The target was an M23B peptidase from the Parcubacteria group, possibly a single domain of the full protein. Its binding site spanned several strands and the loops around them, and the binder was a 113-residue nanobody.

Target sequence: MRKIGPFLTAISPHSHKGPFRWAIDFLVPDGTIVLAAENGKVIELKENSNKWGASPKFRDLLNFVTVQHKDGEYSQYCHLSKLSVSNAGLRIGSLVKKGQTIATVGKTGWTDRDHLHFIVFRGDADPKNSFGFKSLRVKFE

Starting nanobody: QVQLVESGGGLVQPGRSLRLSCAASGYVSDTDAMAWYRQAPGKQRELVASIISRVITNYADSVKGRFTISRDNGKNTVYLQMNSLKPEDTAVYYCNVNGDDYWGQGTQVTVSS

This is the structural model for those sequences.
Amino acid sequence: MRKIGPFLTAISPHSHKGPFRWAIDFLVPDGTIVLAAENGKVIELKENSNKWGASPKFRDLLNFVTVQHKDGEYSQYCHLSKLSVSNAGLRIGSLVKKGQTIATVGKTGWTDRDHLHFIVFRGDADPKNSFGFKSLRVKFE
Amino acid sequence: QVQLVESGGGLVQPGRSLRLSCAASGYVSDTDAMAWYRQAPGKQRELVASIISRVITNYADSVKGRFTISRDNGKNTVYLQMNSLKPEDTAVYYCNVNGDDYWGQGTQVTVSS
Repeated sequence: MRKIGPFLTAISPHSHKGPFRWAIDFLVPDGTIVLAAENGKVIELKENSNKWGASPKFRDLLNFVTVQHKDGEYSQYCHLSKLSVSNAGLRIGSLVKKGQTIATVGKTGWTDRDHLHFIVFRGDADPKNSFGFKSLRVKFE
Repeated sequence: QVQLVESGGGLVQPGRSLRLSCAASGYVSDTDAMAWYRQAPGKQRELVASIISRVITNYADSVKGRFTISRDNGKNTVYLQMNSLKPEDTAVYYCNVNGDDYWGQGTQVTVSS
């Protein structure tokens, strides 16, 4: 377990692999406010679930939001409370600024603990890339 | 582990269309990455198209504008709509989830006049 600023973080071997290997789990309580990591546009949103479990059968009950940034980068924020993106006044197509509230953490989907699953990825033309995308190792300060 | 079953291949004339399906069982979430690859005889397996989550797609240059990857909401099924097929699209097509080293049998696509 490690810290990033005031937060404890973890890595999940089942989901932090392949194109998602640099994903970060922030071990924060349900209800924690989620802020946009960078300026961008909301391009993908699922927020109607209130169900979760420690079993793969909950895989389709995940709430998440995806924000498109400049230079072909994307950030994705998973395990969100039901309707918390809409309650922040956002919808697909909304513009957000770095540090703007975009959601709250909640147990949804395949999970067994309070956390935010966060990933930054971009397109990658490297012929060795198996998916044409790669996750980015993110530094926080 | 994820089990993958590809289907929908066949023999078609150039210019025609096919729709491939891949049924995945096991541990696929809405935010996972799914992809189609193809392998022609004597060549390396190559990425054809990928989709992350439900809307973020990438295509090999050779198929842009002709192929469309998509994914069913609520199902572990990814599709490849292949339009304007060319003889050079002839290959065994495979799907994959998250870059795992598990592959199905694939589905043969043959485009010949």

All structures and outcomes here were predicted by computation, not measured. Residues are numbered sequentially along each chain, without an antibody numbering scheme.

At the start, the nanobody's second binding loop, CDR2, met target Glu44 and the rings of Phe20, Phe121 and Phe133. CDR1 reached target Arg59, Leu62 and Phe64, CDR3 touched target Lys17 and Phe20, and several side chains surrounded target Phe131. Each mutant was made from, and compared with, the best design so far, called the parent.

The first mutant combined Thr31 to Gly with Ile56 to Leu, and was predicted to be a far looser binder than the parent. In CDR1, Thr31 had rested against target Leu62, Phe64 and Gln76, while Ile56 in CDR2 had met target Ile43, Tyr74, Phe121 and Phe133. The mutant could not be placed reliably, so its contacts were unknown. Glycine removes a side chain and loosens the backbone, but either substitution could have been responsible.

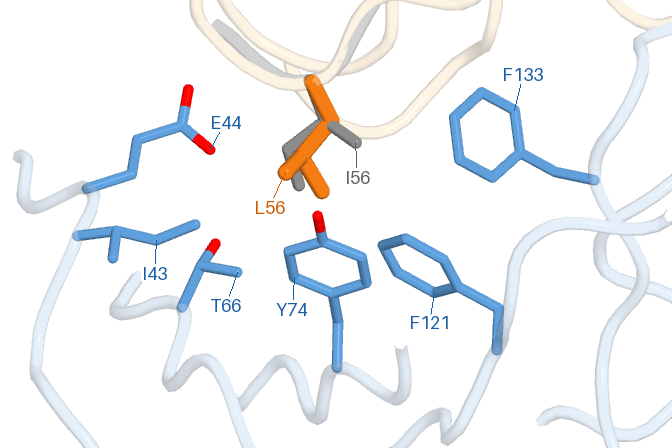
Ile56 to Leu is overlaid on the parent's pose near target Ile43, Tyr74, Phe121 and Phe133, with the old side chain gray, the new one orange and target residues blue. Dashes in these pictures mark polar contacts in a single prediction; some don't hold up in repeat predictions, and the text doesn't count them.

Once Ala35 to Val and Asn98 to Gln were introduced, the predicted interaction remained about as strong, and the parent was retained. Val35 touched target Phe131 as alanine had, and Gln98 in CDR3 reached it while keeping target Phe20. Binder Asn58 gained hydrogen bonds to the target backbone, but binder Ala33 and Leu47 lost packing, so gains and losses may have cancelled.

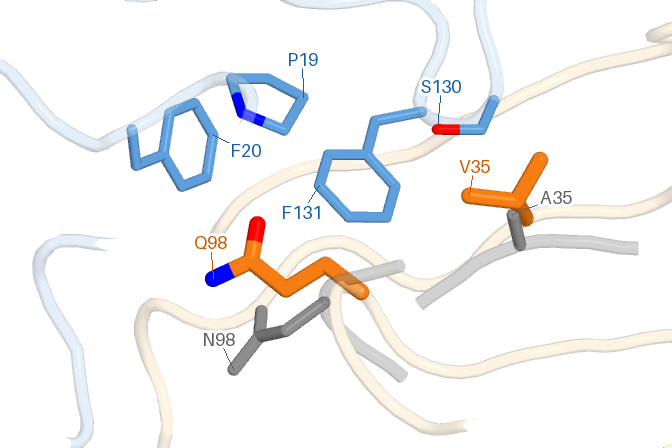
Ala35 to Val and Asn98 to Gln are shown with target Phe20 and Phe131.

By the model's reckoning, the mutant with Thr31 to Val and Arg54 to Trp was a stronger binder, and it became the parent. Val31 kept threonine's neighbours, offering a methyl in place of a hydroxyl near target Leu62 and Phe64. Trp54 in CDR2 gave up a salt bridge to target Glu44, kept its backbone hydrogen bond to that residue, and lay against target Leu45, Lys46 and Phe64. Burying nonpolar surface probably outweighed the lost charge pair, although neither substitution was tested alone.

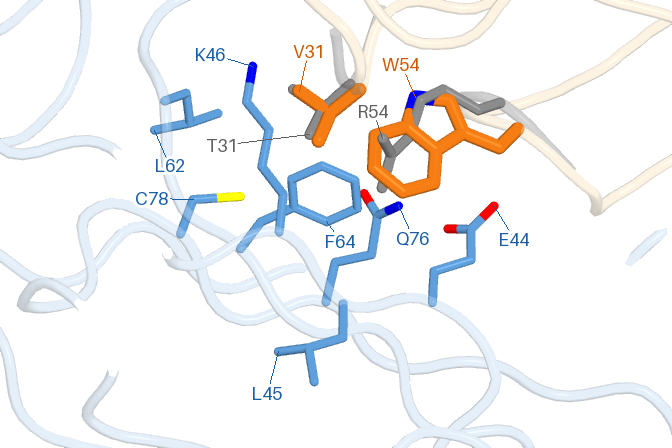
Thr31 to Val and Arg54 to Trp are shown with target Glu44, Lys46, Leu62 and Phe64.

Carrying Val55 to Ile and Asn98 to Tyr, the binder formed a far weaker predicted interaction than the parent. Ile55 in CDR2 added contact with target Ile43. Tyr98 spread from target Phe20 to Gly18, Pro19 and Phe131, and hydrogen-bonded to the target backbone at Lys17 and Gly18. Meanwhile, binder Ser29 left target Arg59, and binder Asp30 lost target Phe64 and its salt bridge to Lys46. The local gains may have come at the expense of CDR1.

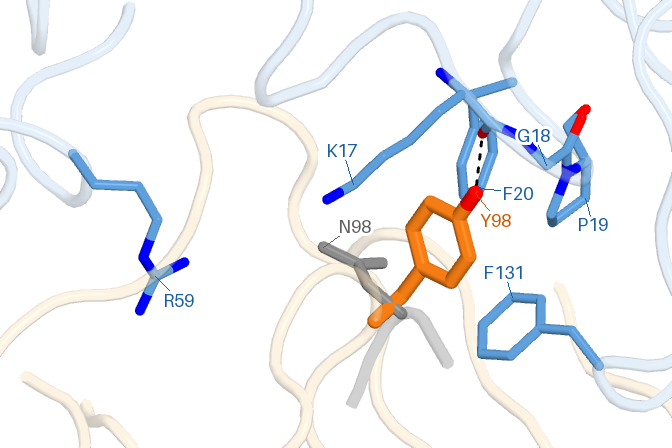
Asn98 to Tyr is shown with target Lys17, Gly18, Pro19, Phe20 and Phe131.

Versus the parent, Ile52 to Tyr with Asn98 to Tyr was predicted to bind worse. Tyr52 in CDR2 kept target Phe20, Phe121 and Phe133 and added a hydrogen bond to Gln76. Tyr98 again bonded to the backbone of target Lys17, while framework Tyr37 lost target Phe131. Extra hydrogen bonds need not help, since polar groups must shed water to form them.

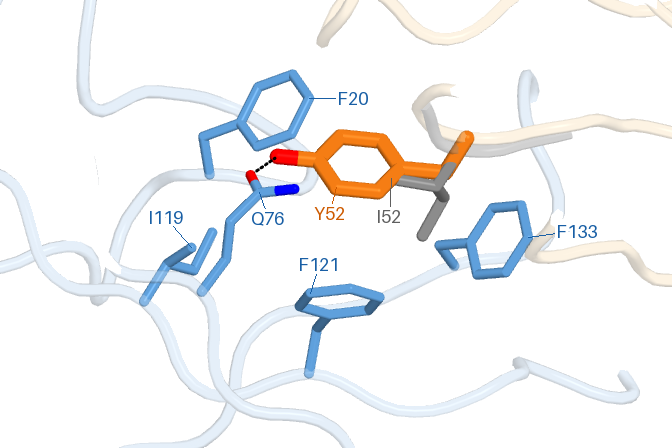
Ile52 to Tyr is shown with target Phe20, Gln76, Phe121 and Phe133.

Next came Ser29 to Asp with Asp30 to Gln, and the result was modelled as a far looser binder. These CDR1 positions exchanged target Arg59, Lys46 and Phe64 for different partners: Asp29 paired with target Lys17, and Gln30 lay against target Trp110. Binder Val31 also lost target Leu62, suggesting that the loop had shifted to a poorer position.

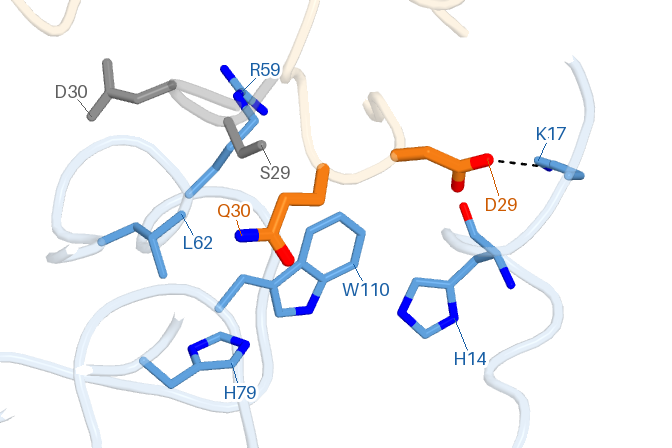
Ser29 to Asp and Asp30 to Gln are shown near target Lys17, Arg59 and Trp110, with the parent overlaid on the new pose.

Once Asp32 to Arg and Ser50 to Phe were introduced, the computed interaction weakened greatly. Asp32 in CDR1 had formed a salt bridge with target Arg59, and Ser50 in CDR2 had hydrogen-bonded to the backbone of target Phe131. No dependable structure of the complex emerged. Charge repulsion and crowding by the new ring were both plausible causes.

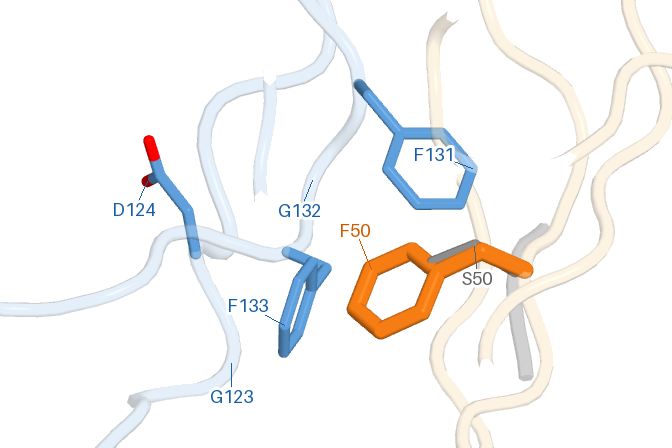
Ser50 to Phe is shown with target Phe131, Gly132 and Phe133.

The model judged the mutant with Asp101 to Asn and Tyr102 to Phe a far weaker binder. Neither CDR3 position touched the target consistently, before or after. Binder Tyr27 and Ser29 lost their hold on target Pro56, Lys57 and Arg59, but the contacts did not explain why.

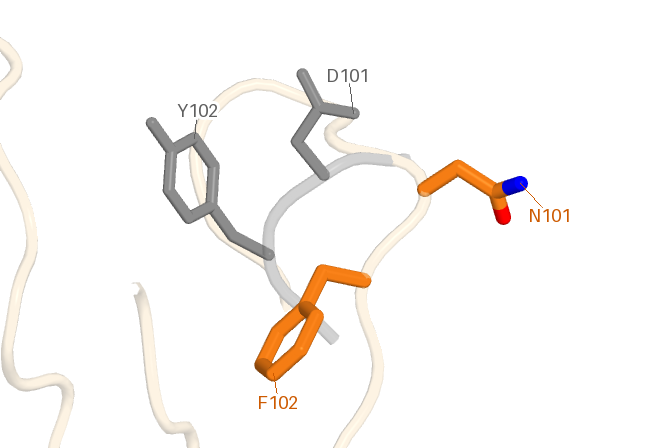
Asp101 to Asn and Tyr102 to Phe are shown with the parent overlaid on the new pose and no target residue near enough to draw.

Carrying Ala33 to Ile and Ile52 to Tyr, the binder formed a stronger predicted interaction, and both substitutions passed into the new parent. Ile33 in CDR1 kept target Phe20 and traded Phe131 for Pro19 and Phe133. Tyr52 sat among the same target rings as isoleucine had, this time without bonding to target Gln76. The larger side chains probably filled this hydrophobic patch more completely. Since Tyr52 had also appeared in a weaker mutant, its accompanying substitution seemed to matter.

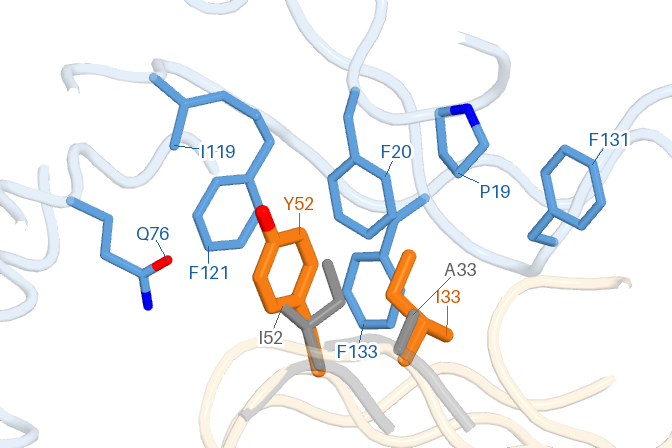
Ala33 to Ile and Ile52 to Tyr are shown with target Pro19, Phe20, Phe121 and Phe133.

Versus this parent, a repeat of Val55 to Ile with Asn98 to Tyr was predicted to bind better, and the pair was carried forward. Ile55 again reached target Ile43. Tyr98 covered target Pro19, Phe20 and Phe131 without its earlier backbone hydrogen bonds, and binder Ile33, Ala35 and Tyr37 gained contact with target Phe131. Binder Asp32 lost its salt bridge, but Ser29 and Asp30 held their places. The same pair had fared far worse before, so Ile33 and Tyr52 together apparently allowed it to fit.

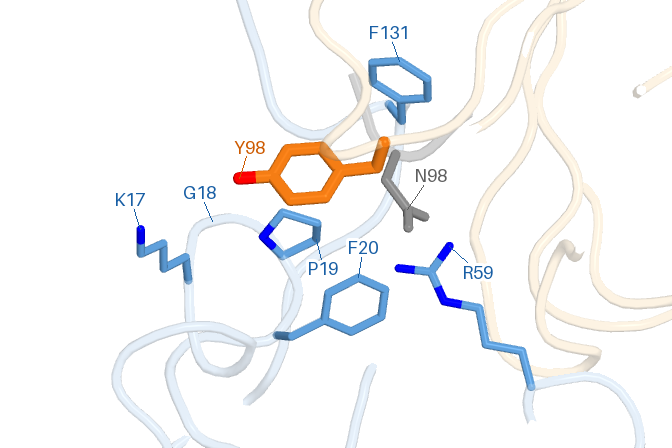
Asn98 to Tyr is shown with target Pro19, Phe20 and Phe131.

Tyr27 to Asp and Asn96 to Gly were evaluated together, giving a binder predicted to be about as tight as the parent, which stayed in place. Asp27 in CDR1 lost packing against target Lys57 and Arg59 but kept Pro56 and its own backbone hydrogen bond to Arg59. Gly96 in CDR3 only grazed target Phe131, which asparagine had leaned on. Neither original side chain appeared essential.

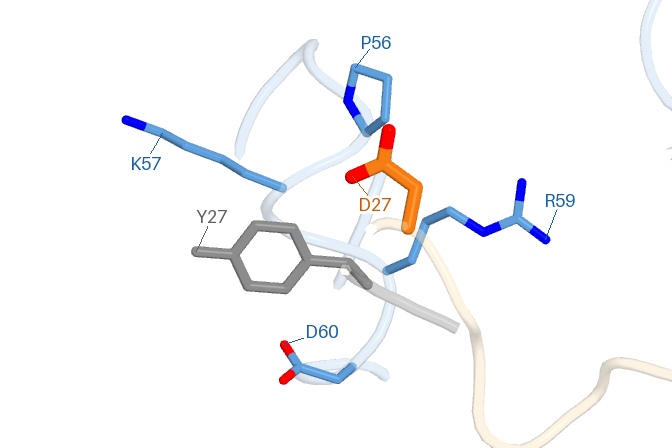
Tyr27 to Asp is shown with target Pro56, Lys57, Arg59 and Asp60.

With Val28 to Ile and Asn96 to Gly introduced, the modelled interaction persisted at about the same strength, and neither was kept. Position 28 in CDR1 was at the fringe of target Arg59 and Asp60 with either side chain, so the extra carbon probably had little to bury. Gly96 again gave up most contact with target Phe131.

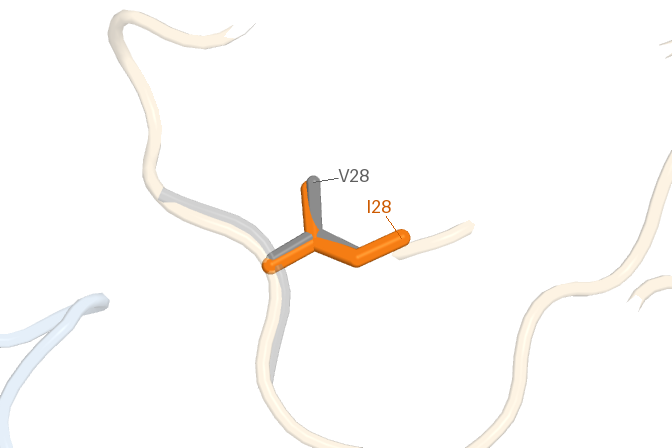
Val28 to Ile is shown with no target residue near enough to draw.

By the model's reckoning, the mutant with Tyr52 to His and Ile56 to Leu was a weaker binder. His52 kept target Phe121 and Phe133 but lost Phe20, whereas Leu56 kept all of isoleucine's partners. A smaller, more polar ring may have suited the patch less well, although leucine's different branching could also have contributed.

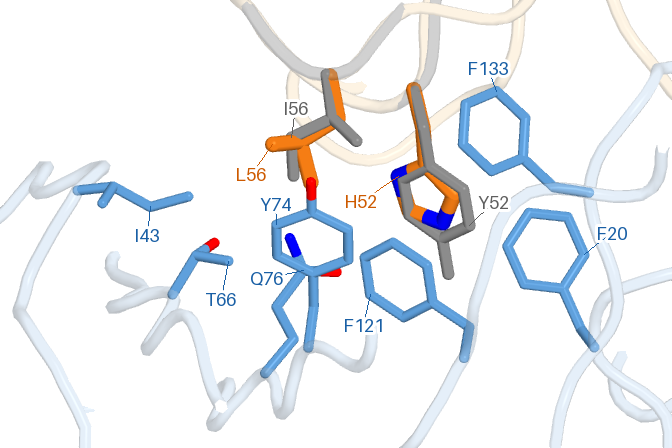
Tyr52 to His and Ile56 to Leu are shown with target Phe20, Tyr74, Phe121 and Phe133.

Carrying Val31 to Tyr and Ile55 to Lys, the binder was expected to interact far more weakly than the parent. Tyr31 lost target Gln76 and reached Arg59, while nearby CDR1 residues formed new hydrogen bonds to target Asp60. Lys55 kept its backbone hydrogen bond to target Glu44 but lost packing against Ile43 and Glu44. The bulky ring may have displaced CDR1, and lysine made no compensating salt bridge.

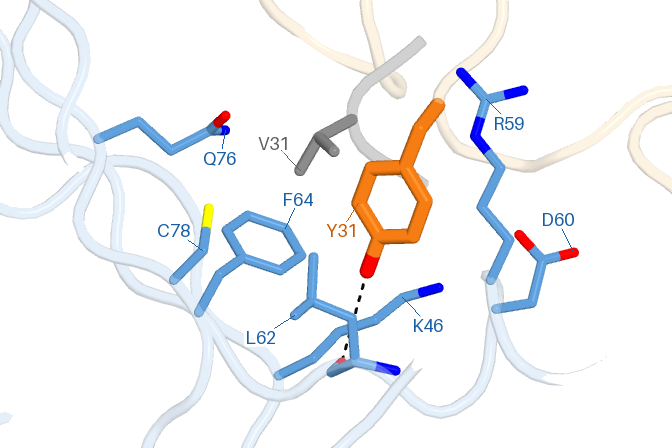
Val31 to Tyr is shown with target Arg59, Asp60, Leu62, Phe64 and Gln76.

Versus the parent, Ser50 to Ala with Tyr98 to Arg was predicted to bind about equally well, and was not adopted. Ala50 exchanged a hydrogen bond to target Phe131 for contact with Phe133. Arg98 left target Pro19, Phe20 and Phe131 to lie beside the like-charged target Arg59. Binder Ser53 regained a hydrogen bond to target Glu44, but the contacts did not fully explain why the losses were tolerated.

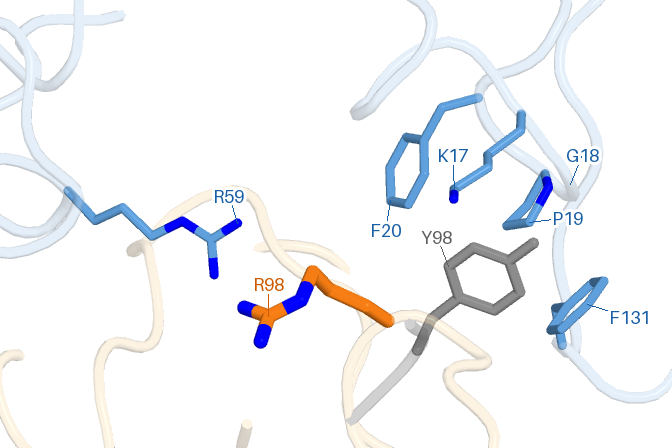
Tyr98 to Arg is shown with target Pro19, Phe20, Arg59 and Phe131.

Ile51 to Met was paired with Tyr98 to Asn, and the result was computed to be a far looser binder. Position 51 in CDR2 hardly reached target Phe133 in either form. Asn98 kept only target Phe20, and binder Ile33, Ala35 and Tyr37 lost target Phe131. The Arg98 mutant had tolerated those same Phe131 losses, so asparagine's shorter reach or an effect of methionine within the nanobody may have mattered.

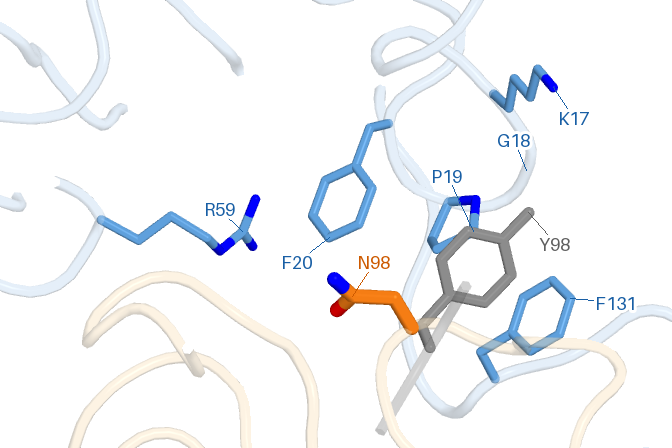
Tyr98 to Asn is shown with target Pro19, Phe20 and Phe131.

The best design overall was the tenth mutant, which carried Thr31 to Val, Ala33 to Ile, Ile52 to Tyr, Arg54 to Trp, Val55 to Ile and Asn98 to Tyr. It was predicted to bind far better than the starting nanobody, with a confidently modelled interface.

Final nanobody: QVQLVESGGGLVQPGRSLRLSCAASGYVSDVDIMAWYRQAPGKQRELVASIYSWIITNYADSVKGRFTISRDNGKNTVYLQMNSLKPEDTAVYYCNVYGDDYWGQGTQVTVSS

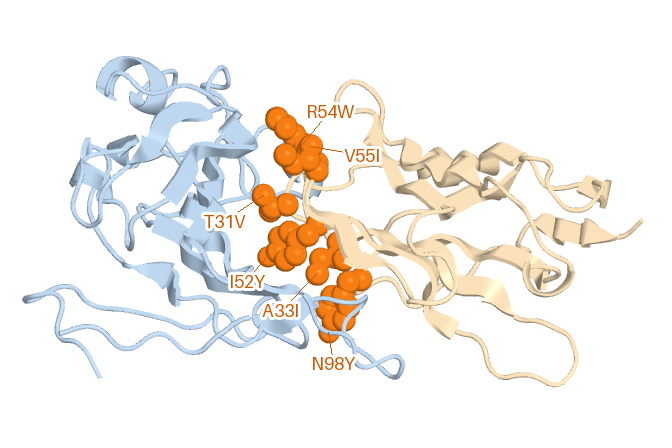
The final complex is shown with the target pale blue, the binder pale orange and the substituted side chains as orange spheres.

The predictions favored a binder that covered the target's hydrophobic surfaces with closely fitting side chains. Around target Pro19, Phe20, Phe121, Phe131 and Phe133, that meant a branched nonpolar residue at binder position 33 and a large aromatic ring at 52. Tyrosine at 98 was favored only with those in place, and arginine was tolerated there alongside Ala50. Along target Ile43 to Lys46, Leu62 and Phe64, the preferred combination was a compact Val31, a broad Trp54 and isoleucines at 55 and 56. It retained backbone hydrogen bonds from 54 and 55 to target Glu44, and the salt bridge from binder Asp30 to target Lys46.

Binder positions 27, 28 and 96 appeared permissive. The predictions disfavored mutants with glycine or tyrosine at 31, arginine at 32, phenylalanine at 50, histidine at 52, lysine at 55 or leucine at 56. They also disfavored Met51 with Asn98, and the changes tried at 29 and 30 or at 101 and 102. Because substitutions always came in pairs, these preferences applied most securely to combinations, and a pair's predicted value could reverse when the rest of the interface changed.